Substitutions in a nanobody against a Flavobacteriales lipoprotein

Target, a lipoprotein from a Flavobacteriales bacterium, possibly a single domain: MKLLKTLCMLVILLTACNNIGTKKLTPYDAAQQACECMKLSKDSSEDGVQSFKDCNTKTTDMISEYKDDPEWMGKWREELMKILKDCMSE

Starting nanobody, numbered sequentially along the chain: QVQLVESGGGLVRPGGSLRLSCAASGSNIRFVVMGWYRQAPGKQRELVARIILDGSTNYADSVKGRFTISRDNAKNAVYLQMNSLKPEDTAVYYCNAISILGGPQQYWGQGTQVTVSS

In silico complex, binder last:
């Protein structure tokens, strides 16, 4: 179980790195990433708080190259707002 | 960037009520998830109530029906109305904000003490 979870996490990271290197990040994809992070916000434990912070840092790094593109940033926020209730209710 | 100032804490008898306020500055709270957390001595900080951008809310099971979170966009403030208070509600209450104007960023207030005691 531990090894399988670790392998799946590694595969996901490698796929994400390859996709980032070969295609442009969309506002929709960045909103999905932010949503996954928001699911971590319910865990009030010390580890949960740190995981949420680390996840948000990852999201910030991913969108940082678009920080001076107000249309892209606006679309990112719009996409996130559409799904945020569901991300944070679970 | 976002600054949060809590007020309204104090000492109250069981069954009493308090209203906590959190004034936000540095961002329009329309674009911020606002919430209240609490931490009792020797316990982990826990989510009490949260209000998201569309006005929908979430509550911890232990406070449902007794606590109400609300937002006043004109005053850039969020409130926690606490009714039917119990000794187990004794804690430091923290205002929390998650801004999504840029990358997601979390902010905390300094906290306000609530003590429910006979």
């Amino acid at each position: 179980m531990k090894l399988l979870k670790t392998l799946c996490m590694l595969v996901i990271l490698l796929t994400a790195c390859n996709n980032i290197g070969t295609k442009k990040l969309t506002p929709y994809d960045a909103a999905q990433q932010a949503c996954e992070c928001m699911k971590l916000s319910k865990d009030s434990s010390e580890d949960g708080v740190q995981s949420f912070k680390d996840c948000n840092t990852k999201t910030t790094d991913m969108i940082s190259e678009y920080k001076d593109d107000p249309e892209w940033m606006g679309k990112w926020r719009e996409e996130l707002m559409k799904i945020l209730k569901d991300c944070m209710s679970e | 960037q976002v600054q949060l100032v809590e007020s309204g804490g104090g000492l109250v008898r069981p069954g009493g009520s308090l209203r906590l306020s959190c004034a936000a500055s540095g961002s329009n709270i329309r674009f911020v998830v606002m919430g209240w957390y609490r931490q009792a001595p020797g316990k982990q900080r826990e989510l009490v109530a949260r209000i998201i951008l569309d006005g929908s809310t979430n509550y911890a099971d232990s406070v449902k029906g007794r606590f109400t979170i609300s937002r006043d966009n004109a005053k850039n403030a969020v409130y926690l109305q606490m009714n039917s208070l119990k000794p187990e509600d004794t804690a430091v209450y923290y205002c929390n904000a998650i801004s999504i104007l840029g990358g997601p960023q979390q902010y905390w207030g300094q906290g306000t003490q609530v003590t429910v005691s006979s």

All structures and binding outcomes here are computed, not measured.

1. Is aspartate 54 to glutamine, in the binder's CDR2, worth making? Result: Probably, yes; a large gain in binding is predicted. Asp54 only grazes target Lys85, whereas Gln54 rests against target Met81 and hydrogen-bonds to its backbone. A longer, neutral side chain plausibly suits this spot. The variant becomes the template, the best design so far, on which further substitutions are made.

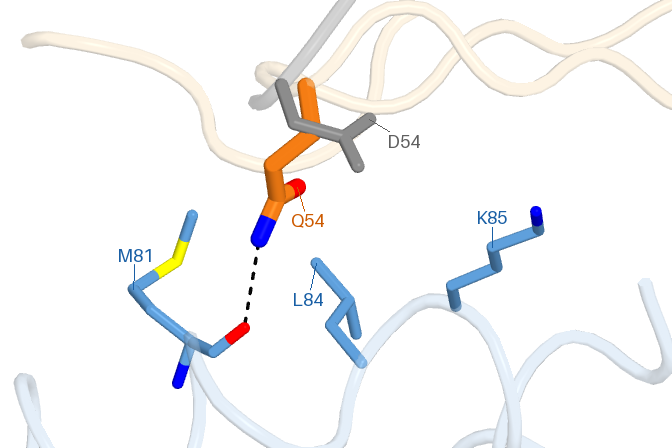
Aspartate 54 to glutamine near target Met81, Leu84 and Lys85, with the old side chain gray, the new one orange and the target's residues blue. Each close-up shows one of several predicted models, with close polar atoms joined by dashes; the text goes by what most predictions agree on, which may be fewer bonds.

2. Do valine 32 to isoleucine in CDR1 and leucine 101 to phenylalanine in CDR3 loosen the binder's hold? Result: No, the predicted hold is about the same. Ile32 meets target Met81 and Leu84 as valine does. Position 101 bonds to target Arg77 through its backbone, which phenylalanine also supplies. The template stays.

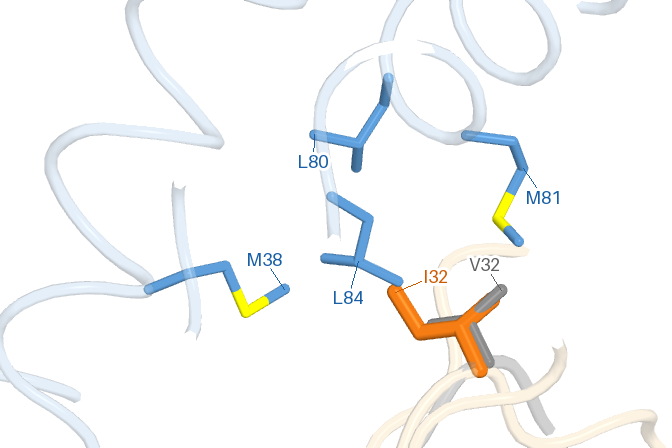
Valine 32 to isoleucine near target Leu80, Met81 and Leu84.

3. If CDR3 takes isoleucine 98 to methionine and proline 104 to isoleucine, does binding suffer? Result: No, it is predicted to improve. Met98 keeps the contacts with target Met38 and Phe52. Position 104 retains target Asn56 but trades Thr59 and Trp76 for Ala34 and Met38, while binder Ile100 gains target Met81. A closer nonpolar fit against the helices may be responsible, though neither substitution can be credited alone. Both enter the template.

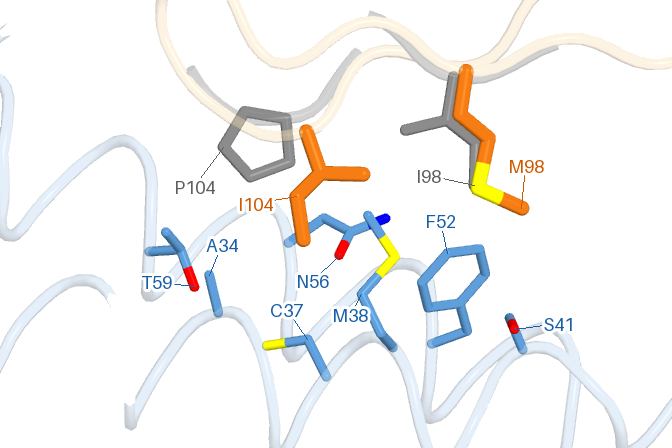
Isoleucine 98 to methionine and proline 104 to isoleucine near target Ala34, Met38, Phe52 and Asn56.

4. Would glutamine 106 to methionine, in CDR3, raise or lower binding? Result: Neither, by prediction. Both side chains lie against target Phe52, but binder Met98 loses its own contact with that ring, perhaps offsetting any benefit of a greasier residue. Gln106 remains.

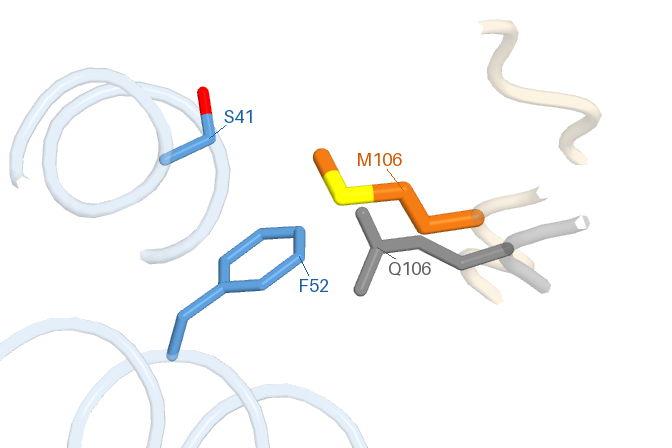
Glutamine 106 to methionine near target Ser41 and Phe52.

5. Where does the CDR3 variant with isoleucine 100 to arginine and glycine 102 to alanine stand? Result: Far behind the template in predicted binding, and it is dropped. No reliable pose emerges. In the template, Ile100 nestles among target Trp76, Arg77, Leu80 and Met81, and Gly102 skims target Thr60, Ile63 and Met73. A positive charge in that largely nonpolar site could be costly, as could an added methyl on the loop.

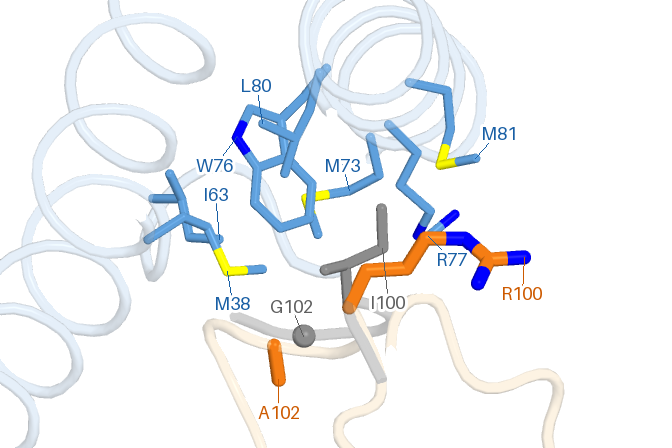
Isoleucine 100 to arginine and glycine 102 to alanine, laid onto the template's pose near target Ile63, Met73, Trp76, Arg77, Leu80 and Met81.

6. Is serine 56 to arginine in CDR2, with isoleucine 100 to threonine, deleterious? Result: Yes, severely so in the prediction, and neither is kept. Arg56 maintains contact with target Lys85 and adds a hydrogen bond to its backbone. The smaller, polar Thr100 keeps target Trp76 and Arg77 but loses Leu80 and Met81. Lost hydrophobic packing is a likely cause, although Arg56 may share the blame.

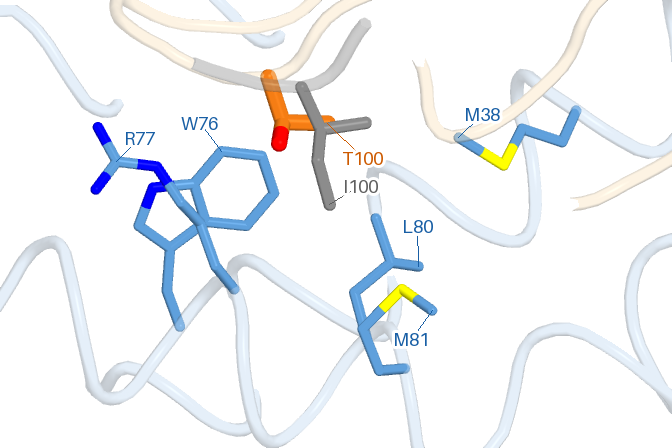
Isoleucine 100 to threonine near target Trp76, Arg77, Leu80 and Met81.

7. What about leucine 53 to lysine in CDR2: is it worthwhile? Result: Not for binding; no real change is expected. Lysine leans on target Met81 as leucine does, presumably through its hydrocarbon stem. The template keeps Leu53.

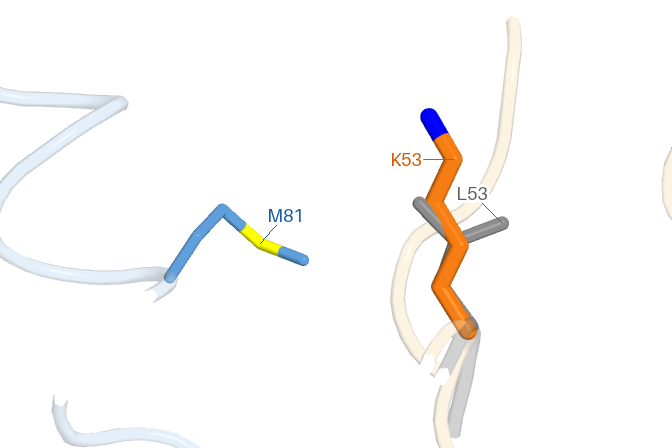
Leucine 53 to lysine beside target Met81.

8. Does leucine 53 to glutamate, with glycine 103 to proline in CDR3, weaken the grip? Result: Yes, the predicted grip is much weaker, so the pair is discarded. Glu53 still touches target Met81. Gly103 brushes target Thr60, Ile63 and Trp76, while Pro103 settles on Thr60, and binder Met98 loses target Phe52. Since lysine is tolerated at 53, proline distorting the loop is a reasonable suspect, but the negative charge is not ruled out.

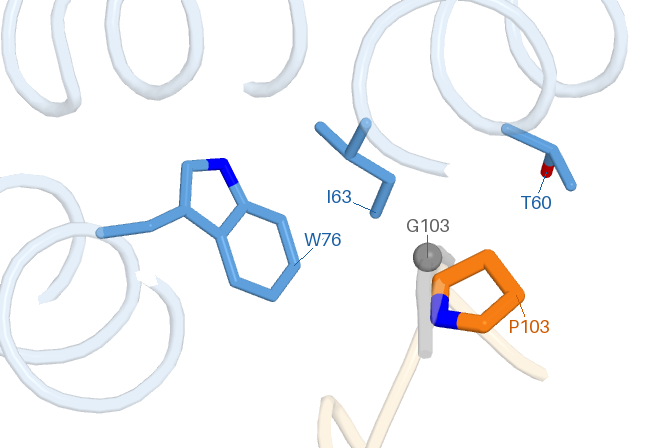
Glycine 103 to proline near target Thr60, Ile63 and Trp76.

9. With isoleucine 104 to glutamine, would binding suffer? Result: Yes, a steep fall is predicted. Gln104 forms hydrogen bonds with target Ala34, Asn56 and Thr60 but gives up Met38, and binder Val32 and Ile100 lose target Leu84 and Met81, respectively. The new bonds apparently cannot repay the lost packing and the cost of stripping water from an amide. Ile104 stays.

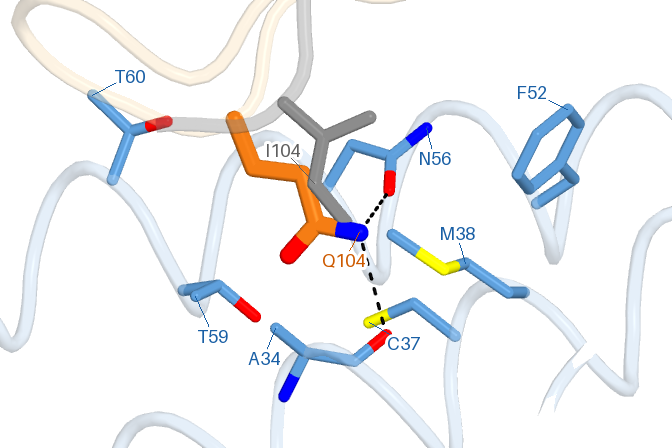
Isoleucine 104 to glutamine near target Ala34, Met38, Asn56, Thr59 and Thr60.

10. Should isoleucine 104 to histidine raise binding or lower it? Result: Lower it, and sharply, by prediction. The variant has no trustworthy pose to inspect. Together with the glutamine variant, this suggests that the site by target Ala34, Met38 and Asn56 prefers an aliphatic side chain to a polar one. The template is unchanged.

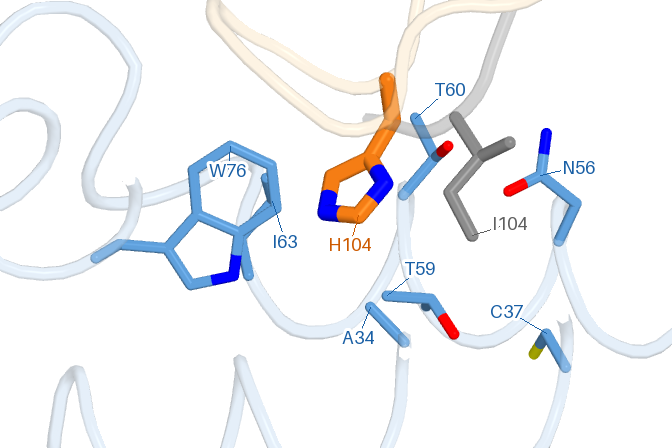
Isoleucine 104 to histidine near target Ala34, Asn56, Thr59 and Trp76.

11. How does isoleucine 52 to tyrosine, in CDR2, compare with the template? Result: It falls behind in predicted binding and is set aside. Tyr52 touches the same target residues, Leu84, Lys85 and Met88, and some contacts appear elsewhere. However, binder Val32 loses target Met81 and Leu84, and binder Val33 loses Met88. The bulky ring may push CDR1 off this helix.

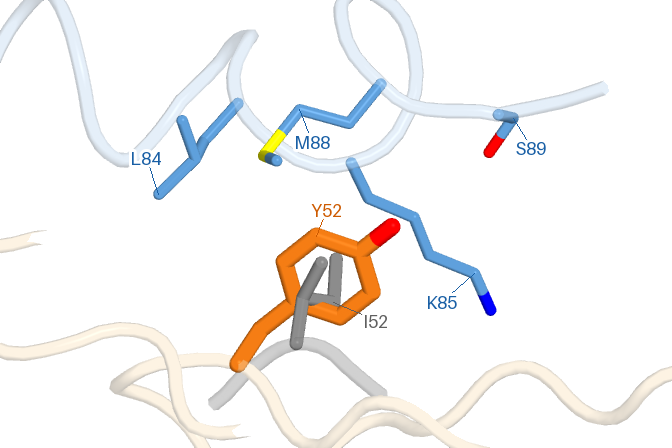
Isoleucine 52 to tyrosine near target Leu84, Lys85 and Met88.

12. Are arginine 30 to isoleucine in CDR1 and glutamine 54 to serine harmful together? Result: Yes, the predicted harm is large, and both are rejected. The binder adopts a different pose. Ile30 meets target Leu84, where Arg30 has no stable contact, and position 54 leaves target Met81 to hover near Lys42 and Glu90. Serine may be too short to replace glutamine, but either substitution could drive the shift.

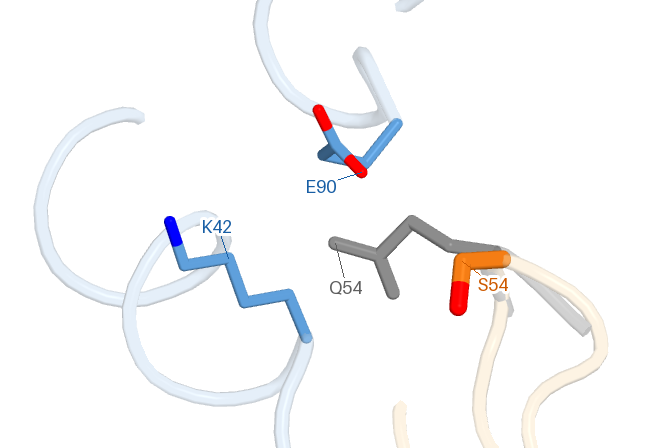
Glutamine 54 to serine, with the old binder laid onto the new pose, near target Lys42 and Glu90.

13. Is it worth making glycine 55 to threonine and serine 56 to glycine in CDR2? Result: Probably; stronger binding is predicted. Gly55 has no lasting contact, but Thr55 hydrogen-bonds to target Lys85, from which position 56 largely withdraws. Binder Leu53 gains target Leu84. Binder Gln54 loses its hydrogen bond to target Met81, so that bond seems dispensable. Moving the glycine may let the turn resettle, though the two effects cannot be separated. This becomes the template.

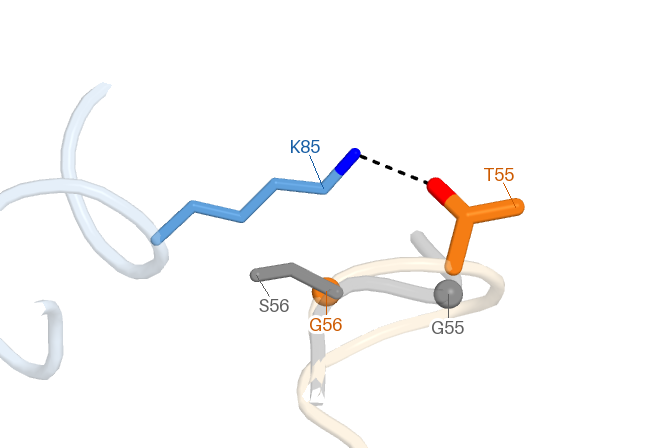
Glycine 55 to threonine and serine 56 to glycine beside target Lys85.

14. Do leucine 101 to glycine and glutamine 106 to methionine reduce the hold on the target? Result: Yes, the modelled hold is reduced, and neither is retained. Gly101 preserves the backbone bond to target Arg77, but Met106 only grazes target Phe52, and binder Met98 and Ile104 lose target Phe52 and Ala34, respectively. Met106 alone is neutral on an earlier template, so a floppier loop at Gly101 is the likelier cause.

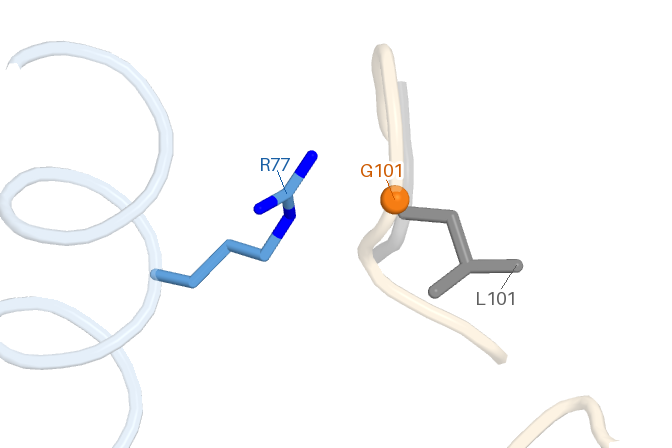
Leucine 101 to glycine beside target Arg77.

15. If CDR3 takes glutamine 105 to proline, is binding impaired? Result: Yes, a heavy loss is predicted. Neither residue consistently touches the target, so direct contacts do not explain it. Proline may reshape the loop: binder Met98 slips from target Met38 to Ser41. Gln105 remains.

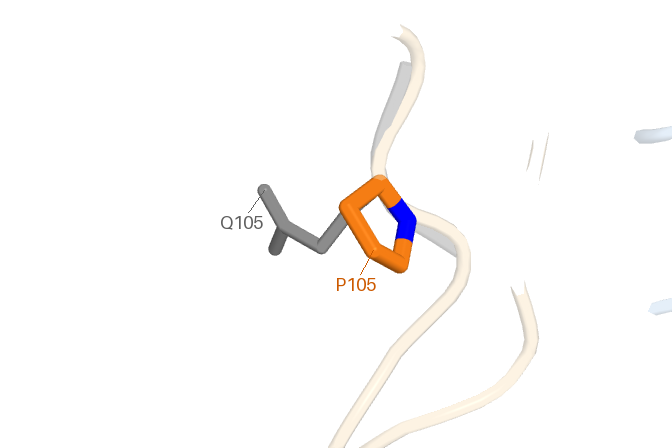
Glutamine 105 to proline, with no target residue close enough to be drawn.

16. Which way would arginine 50 to serine, in CDR2, move binding? Result: Far downward, according to the prediction. Arg50 hydrogen-bonds to target Ser41 and the backbone of Met88, and also lies against Met88. Ser50 keeps none of this, probably for lack of reach. The template keeps arginine.

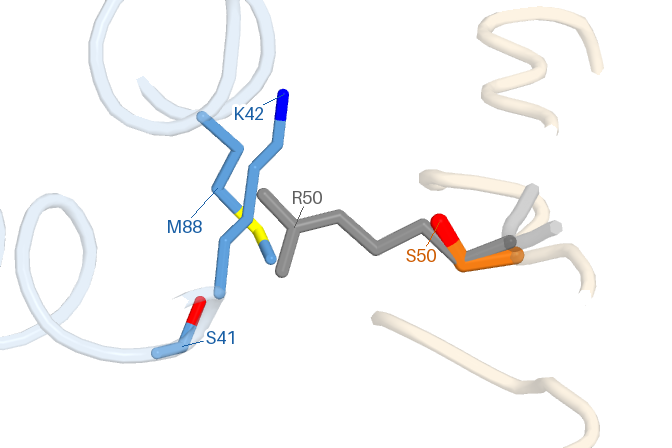
Arginine 50 to serine near target Ser41, Lys42 and Met88.

The best design is variant 13, carrying Gln54, Thr55, Gly56, Met98 and Ile104. Its modelled interface is confident, and it is predicted to bind far better than the starting nanobody.

Final sequence: QVQLVESGGGLVRPGGSLRLSCAASGSNIRFVVMGWYRQAPGKQRELVARIILQTGTNYADSVKGRFTISRDNAKNAVYLQMNSLKPEDTAVYYCNAMSILGGIQQYWGQGTQVTVSS

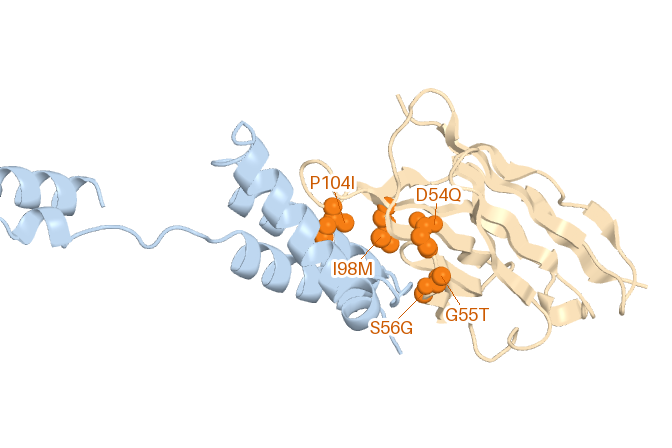
The final complex, with the target pale blue, the binder pale orange and side chains that differ from the start as orange spheres.

What does this target want from a binder? The predictions favor nonpolar CDR3 side chains against its helices: Met98 on target Met38 and Phe52, Ile100 among target Trp76, Leu80 and Met81, and Ile104 by target Ala34 and Met38. In CDR2 they favor the long, hydrogen-bonding Arg50, an aliphatic Ile52 on target Leu84 and Met88, glutamine at 54, and the Thr55–Gly56 pair by target Lys85. Binder positions 32, 53, 101 and 106 accept some alternatives without predicted gain.

The predictions disfavor polar residues at binder position 104, tyrosine at 52, serine at 50 and proline at 105. Less certainly, because they come paired with other substitutions, they disfavor polar or charged residues at 100, glycine at 101, and replacing Gly102 or Gly103. Extra hydrogen bonds are not predicted to help where hydrophobic packing is given up for them.